# Shaping a minibinder against bacterial HPPK

The target was 2-amino-4-hydroxy-6-hydroxymethyldihydropteridine pyrophosphokinase, or HPPK, a bacterial enzyme of folate synthesis. The site spanned strands, loops and short helical stretches, mixing aromatic side chains with charged ones.

Target sequence: MGRAYLSLGSNIDAGRWLAAGVAELRERFGRIDVSPVYRSAAVGFDGPDFLNLAVGLESDLGPEALNDWLHALEDRHGRVRGGDRYASRTLDVDIVLYDDLVLTGAGHLELPRGELRHAFVLKPMADIAPDLRHPVTGQTMAALWAAFPADKEPLSDEKLAL

Starting binder, 67 residues long: MILAIAELVDKKTKKTVDILSKEYPKGFVDYGYNKIAYQASKELLRNHGDNPEDYKIIARVVDLDEQ

Predicted structure:
Amino acid sequence: MGRAYLSLGSNIDAGRWLAAGVAELRERFGRIDVSPVYRSAAVGFDGPDFLNLAVGLESDLGPEALNDWLHALEDRHGRVRGGDRYASRTLDVDIVLYDDLVLTGAGHLELPRGELRHAFVLKPMADIAPDLRHPVTGQTMAALWAAFPADKEPLSDEKLAL
Amino acid sequence: MILAIAELVDKKTKKTVDILSKEYPKGFVDYGYNKIAYQASKELLRNHGDNPEDYKIIARVVDLDEQ
């Protein structure tokens, strides 16, 4: 009974694994909002481009239970069989926002998630939830994107039907 | 087992400001390298994204069964 916004990312076989992640979210949560997919350069190392998208959904799980469920989803997509091997893939799913909650502290559940201030999260969020207000600043996602210096963090559209 | 390690390094001070690591089965060197590097890139943006050019990521894979 909470409204959750997620950021999905991948840098190896990314189109396939983003599609798989979105499909599992639809199966578990029903109707979801899915942003366009964006491509950006790796930051800090010489590596493959990132693909990213945002998802909005209604969750019957609280924020910590949802976070645990998303980690299990990542693990399923990381394994081919139990035990001794991982597939060559990188699917990451983070909760960006959950209702208007503000959570700070140890661990990986930070709300709003810090990456929201960067283009690869903010642009997809503005696409699916332009009128959603940031719970700390009160600005809408659309307003945050309009003020964002986009030349600083270039994105390009990746044409994937999800 | 192998250990994938990514260090986030301040270029000026040469100090490591964050370390991420995870173990993987042997034979997953490329997977572990790319996964840990991707996670470190997100942490760089999350925690140091105002000046990302001041930092670099050093990723490596270590074989835990060797001395």

Nothing here was measured: every structure and every effect on binding is a prediction. Each step mutated the baseline, meaning the best design up to that point. Mutated residues always belong to the binder, and their contact partners to the target.

## The binder's strands and first helix

The first step put phenylalanine in place of Tyr24, which had no stable target contact, and histidine in place of Lys56, which grazed the target's Gly44. Predicted affinity was lower, and the baseline stayed. The model could not place the variant with confidence, and such sparse original contacts offered no explanation.

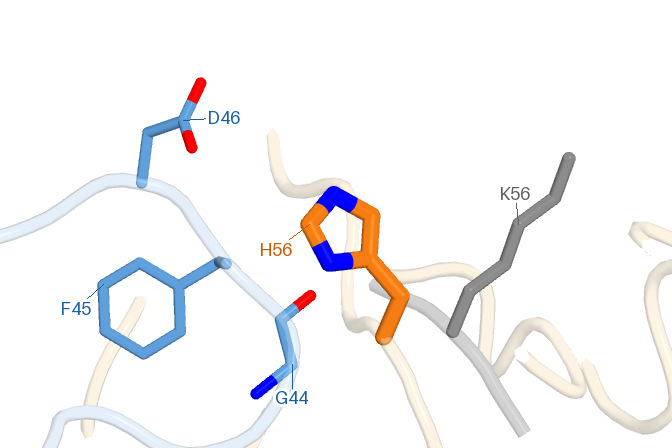
Histidine in place of Lys56 near the target's Gly44, Phe45 and Asp46, with the old side chain gray, the new one orange and target residues blue. Each close-up shows one of several predicted models, with close polar atoms joined by dashes; the text follows the consensus of the predictions, so the two can differ.

Next came isoleucine in place of Tyr38, asparagine in place of Lys42, phenylalanine in place of Leu45 and valine in place of Pro52. In the helix, Tyr38 had packed against the target's Gly9, Asn11, Phe50 and Asp92, Lys42 had formed a salt bridge with Asp94, and Leu45 had rested on Val43, His118 and Phe120. Pro52, in a loop, had brushed Val43. Predicted binding was reduced, and the set was dropped. No reliable pose emerged. Losing an aromatic ring and a salt bridge plausibly hurt, though no mutation could be singled out.

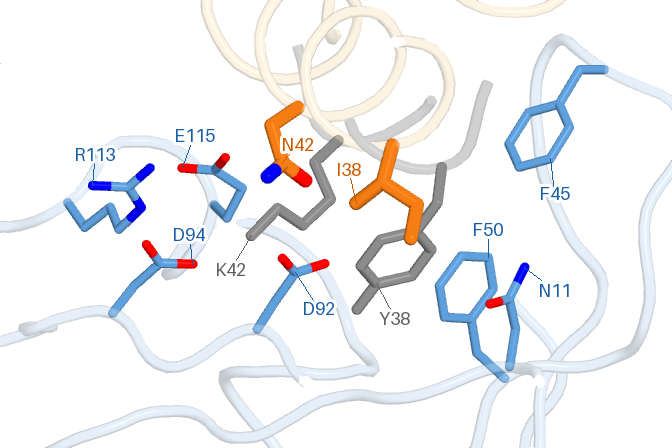
Isoleucine in place of Tyr38 and asparagine in place of Lys42, with the target's Asn11, Phe50, Asp92 and Asp94.

The following step tried only methionine in place of Leu45, the residue lying on the target's Val43, His118 and Phe120. This was predicted to improve binding and became the baseline. Methionine kept the same partners, while the binder's Gln39 lost a hydrogen bond to Asp92. Perhaps the flexible, unbranched side chain fitted this largely nonpolar patch more comfortably.

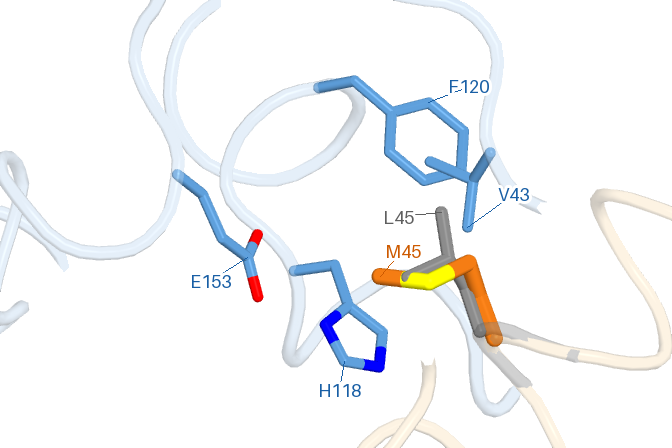
Methionine in place of Leu45 beside the target's Val43, His118 and Phe120.

## The loop after the helix and its surroundings

Proline in place of Gly49, a loop residue skimming the target's Arg117 and His118, was paired with lysine in place of Glu66, which had no lasting contact. The variant was less likely to bind, by the model, and was set aside. Neither new residue gained a firm partner, and the binder lost packing between Ser41 and Phe50, Met45 and Phe120, and Arg46 and Glu110. The helix may have sat less snugly in this combination.

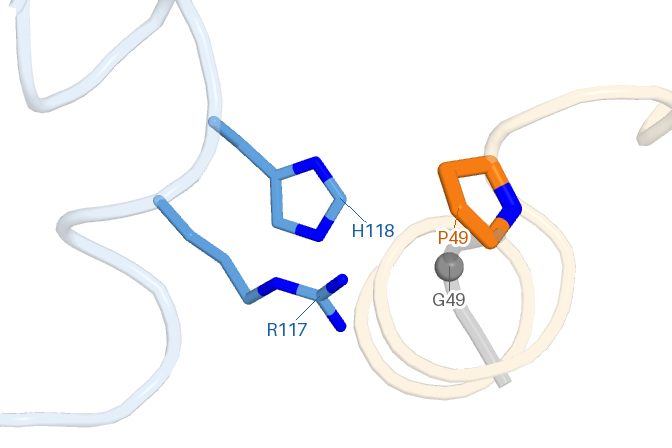
Proline in place of Gly49 near the target's Arg117 and His118.

Then came glutamate in place of Asp50 and lysine in place of Ile57. Asp50 had formed a salt bridge with the target's Arg117. Ile57, on the third strand, had packed against Gly44 and Phe45 and shared a backbone hydrogen bond with Gly44. Predicted affinity was far lower, so the baseline held. The pose was uncertain. A charge against the phenylalanine ring seemed a likely liability, although the longer acid could also have contributed.

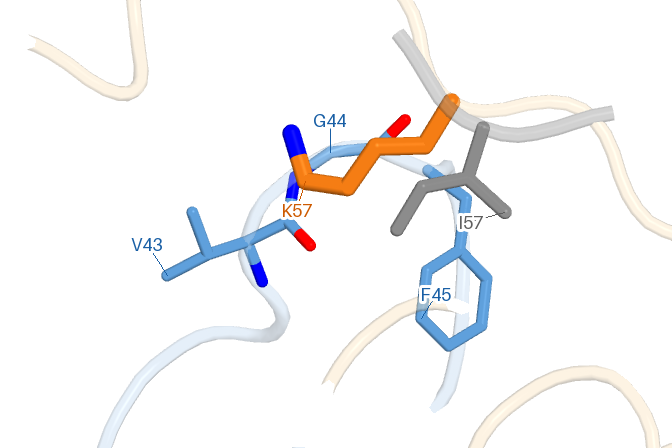
Lysine in place of Ile57, overlaid on the earlier pose, with the target's Val43, Gly44 and Phe45.

The next variant carried arginine in place of Lys22, leucine in place of Asn34, alanine in place of Gly49 and glutamate in place of Pro52. Lys22 had paired with the target's Asp75, and Asn34 had packed against Ile12. Gly49 had only grazed Arg117 and His118, and Pro52 only Val43. The set was predicted to impair binding severely and was discarded. Without a dependable pose, the cause remained unclear.

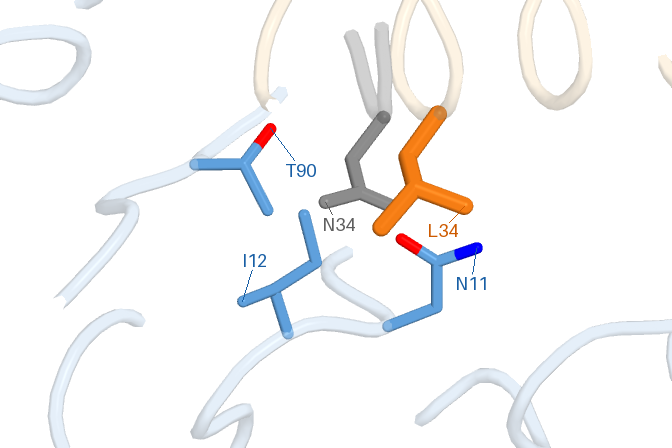
Leucine in place of Asn34 near the target's Asn11, Ile12 and Thr90.

## Along the helix and beside the target's Phe45

Another step combined valine in place of Thr16, isoleucine in place of Tyr31, glycine in place of Ala37 and proline in place of Gly49. Thr16 had no regular partner. Tyr31 had hydrogen-bonded to the backbone of the target's Glu74 and packed against Gly78, Arg89 and Thr90. Ala37 had touched Phe45, and Gly49 had skimmed Arg117 and His118.

Predicted binding was improved, and all four were carried forward. Ile31 lay against the target's Tyr86 and Pro49 against Arg117, while Gly37 hardly reached Phe45. The binder's Tyr33 picked up Phe45, and Gln39 regained its bond to Asp92. Since the same proline had appeared in a rejected pair, its value probably depended on the accompanying changes.

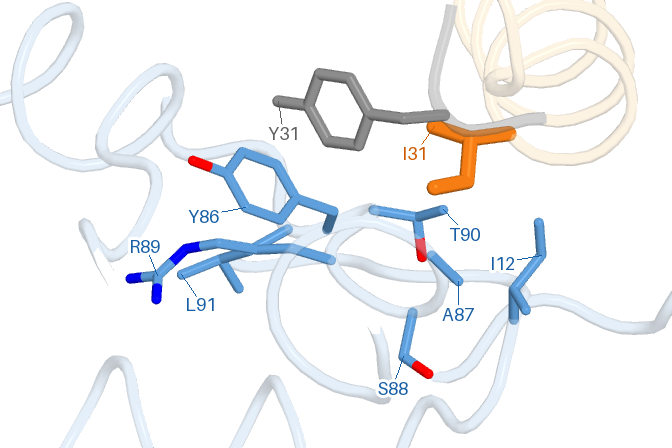
Isoleucine in place of Tyr31 beside the target's Tyr86, Arg89 and Thr90.

Tyrosine in place of Asn34 then arrived with leucine in place of Ala59. Asn34 had packed against the target's Ile12 and Pro48, with a backbone hydrogen bond to Asn11, and Ala59 had scarcely met Phe45. Predicted affinity was higher, making this the baseline. Tyr34 kept those contacts and added Gly47, while Leu59 packed against Phe45 as the binder's Tyr33 let go. The larger side chains probably covered more nonpolar surface, though their shares could not be separated.

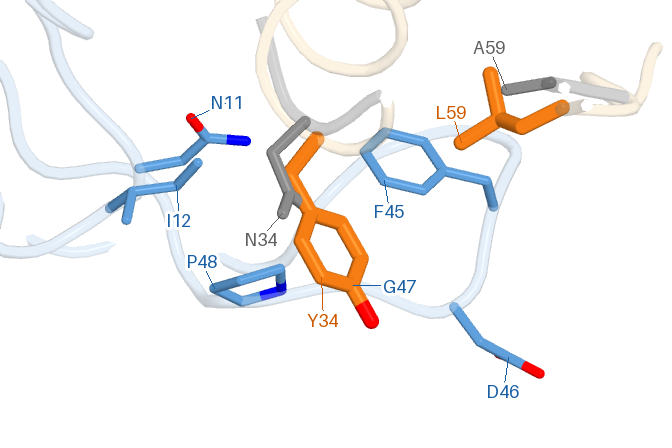
Tyrosine in place of Asn34 and leucine in place of Ala59, with the target's Ile12, Phe45, Gly47 and Pro48.

The next pair was leucine in place of Asp30, which brushed the target's Ile12, and alanine in place of Lys42, which formed salt bridges with Asp92 and Asp94. This design was far less likely to bind, by the model, and was abandoned. The binder shifted, with Leu30 against Ile12 and Ser88, and Ala42 against His118. Losing the charge that held the aspartates was a plausible cause, though not an isolated one.

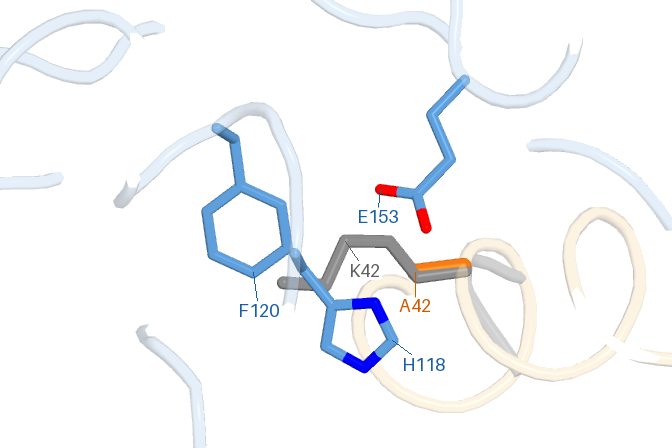
Alanine in place of Lys42, with the old binder overlaid on the new pose, near the target's His118, Phe120 and Glu153.

Arginine in place of Lys22, now only faintly touching the target's Asp75, was tested with histidine in place of Ile57, which lay on Gly44 and Phe45. Predicted binding was sharply reduced, and neither was kept. No trustworthy pose was found. Both polar replacements for Ile57 had now fared badly, suggesting a preference for hydrocarbon, but Arg22 had also appeared in an earlier steep decline.

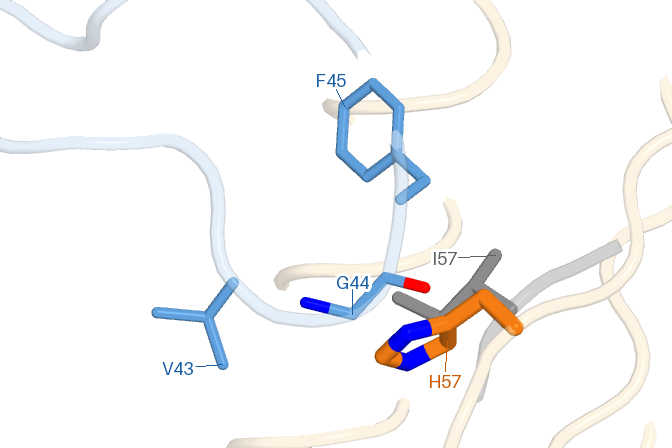
Histidine in place of Ile57, overlaid on the earlier pose, with the target's Val43, Gly44 and Phe45.

Then came arginine in place of Leu59, which packed against the target's Phe45. It was predicted to impair binding, and leucine stayed. Arginine still reached the ring and added a hydrogen bond to the Asp46 backbone, but binder residues Pro25, Tyr34 and Lys35 each lost contact with a partner. The new bond apparently did not repay those losses and the cost of shielding a charge from water.

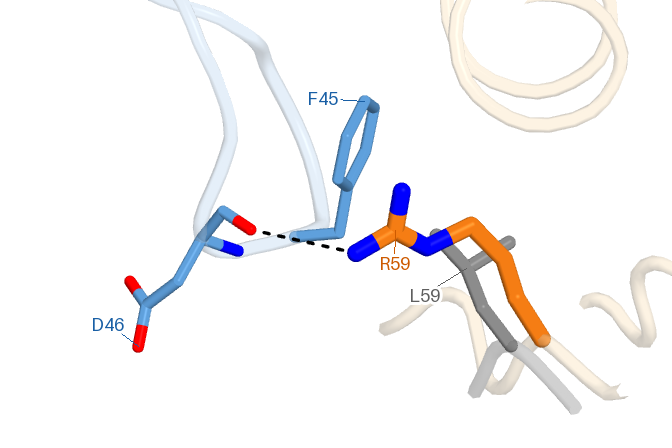
Arginine in place of Leu59 beside the target's Phe45 and Asp46.

## The target's aspartates and flanking loops

Isoleucine in place of Leu8, which had no persistent target contact, accompanied alanine in place of Lys35. That lysine had packed against the target's Arg89 and Thr90 and hydrogen-bonded to the Arg89 backbone. The pair was predicted to improve binding and joined the baseline. Ala35 kept only Thr90, and the binder's Ile31 gained Ala87. Removing a positive charge beside an arginine may have helped, as might a change in the binder's own packing.

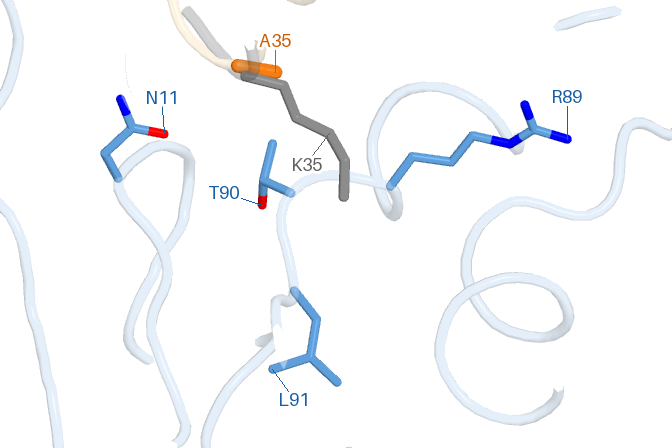
Alanine in place of Lys35 near the target's Arg89 and Thr90.

The next mutation was arginine in place of Lys42, which bridged the target's Asp92 and Asp94 close to the like-charged Arg113. Predicted affinity was lower, so lysine remained. The salt bridges survived, but packing against Asp92 disappeared, as did the bond from the binder's Tyr38 to Asn52 and Arg46's contact with Gly114. Charge alone seemed insufficient, with the broader arginine probably fitting less well.

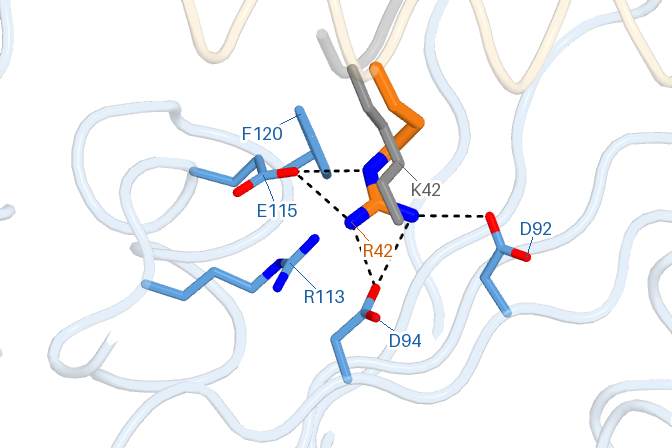
Arginine in place of Lys42 among the target's Asp92, Asp94 and Arg113.

Glutamate in place of Tyr38 followed. The tyrosine had nestled among the target's Gly9, Asn11, Phe50 and Asp92 and hydrogen-bonded to Asn52. Predicted binding was greatly reduced, and the baseline stood. The model found no convincing pose. The mutation probably both emptied the space filled by the ring and brought a repelling charge toward Asp92.

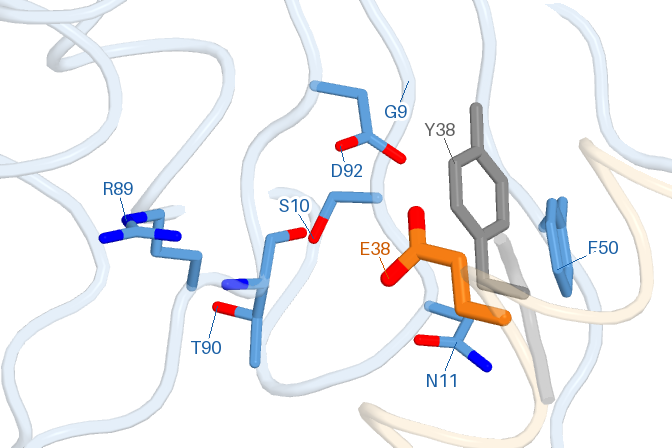
Glutamate in place of Tyr38 near the target's Gly9, Asn11, Phe50 and Asp92.

A further step introduced threonine in place of Ile19, glutamate in place of Phe28 and lysine in place of Glu66. Only Phe28 had stable contacts, packing against the target's Asp84 and Tyr86. The result was more likely to bind, by the model, and became the baseline. Glu28 hydrogen-bonded to the side chain and backbone of Ser88, which the binder's Tyr24 now also touched, while contacts with Tyr86 and Ala87 were lost. A carboxylate suits hydroxyl and amide donors, which may explain the gain, although the other mutations could have mattered.

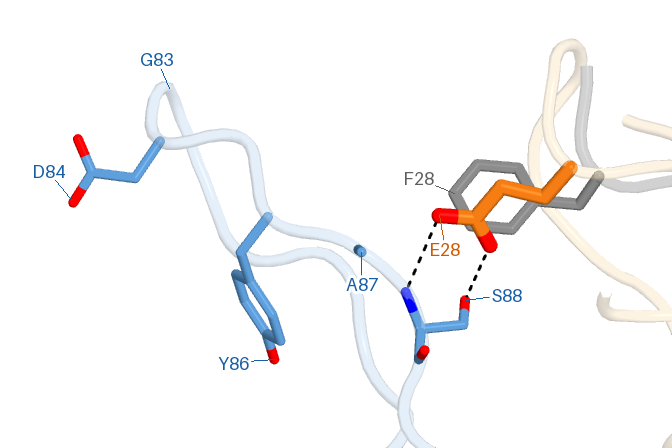
Glutamate in place of Phe28 beside the target's Asp84, Tyr86 and Ser88.

Aspartate in place of Glu28, the partner of the target's Ser88, was combined with glutamate in place of Ser41, which touched Phe50 and hydrogen-bonded to the Val43 backbone. Predicted affinity was much lower, and the pair was rejected. Asp28 preserved the Ser88 bonds. Glu41 added contacts with Ala42 and Gly44, but the binder's Met45 lost Val43 and Phe120. Crowding by the larger, charged residue at 41 was the likelier culprit.

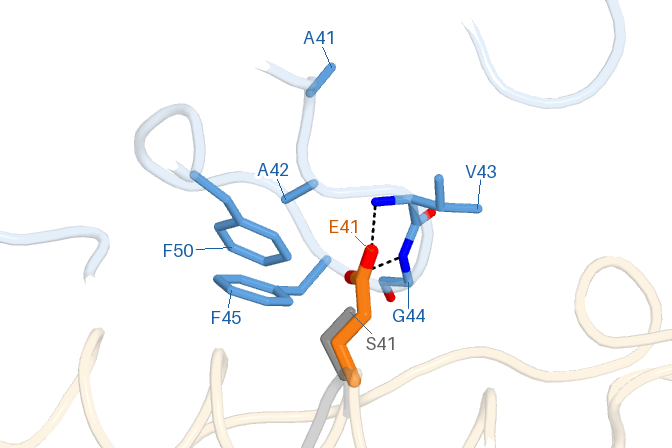
Glutamate in place of Ser41 among the target's Ala42, Val43, Gly44 and Phe50.

## The interface as a whole

The best design was the baseline that introduced Thr19, Glu28 and Lys66. Its predicted binding was far better than the starting binder's, and its interface was modelled with confidence.

Final sequence: MILAIAEIVDKKTKKVVDTLSKEYPKGEVDIGYYAIGYQASKELMRNHPDNPEDYKIILRVVDLDKQ

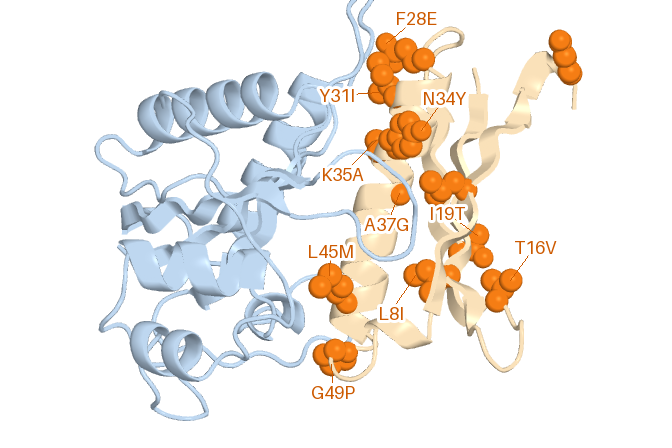
The final complex, with the target pale blue, the binder pale orange and side chains that differ from the start as orange spheres.

The predictions favored a helix carrying tyrosine at 38 against the target's Phe50 and Asn52, lysine at 42 between Asp92 and Asp94, and methionine at 45 on Val43, His118 and Phe120. Leucine at 59 suited the target's Phe45 better than arginine did.

Less direct evidence supported the binder's Tyr34 over Ile12 and Pro48, small residues at 35 and 41, nonpolar Ile57 beside Phe45, and Glu28 at Ser88. Salt bridges from the binder's Arg46 to Glu110 and Asp50 to Arg117 lined the edge.

The predictions argued against an acid at 38, replacing Lys42 even with arginine, and charged side chains at 41, 57 or 59, where the binder met the target's Phe45 and Phe50.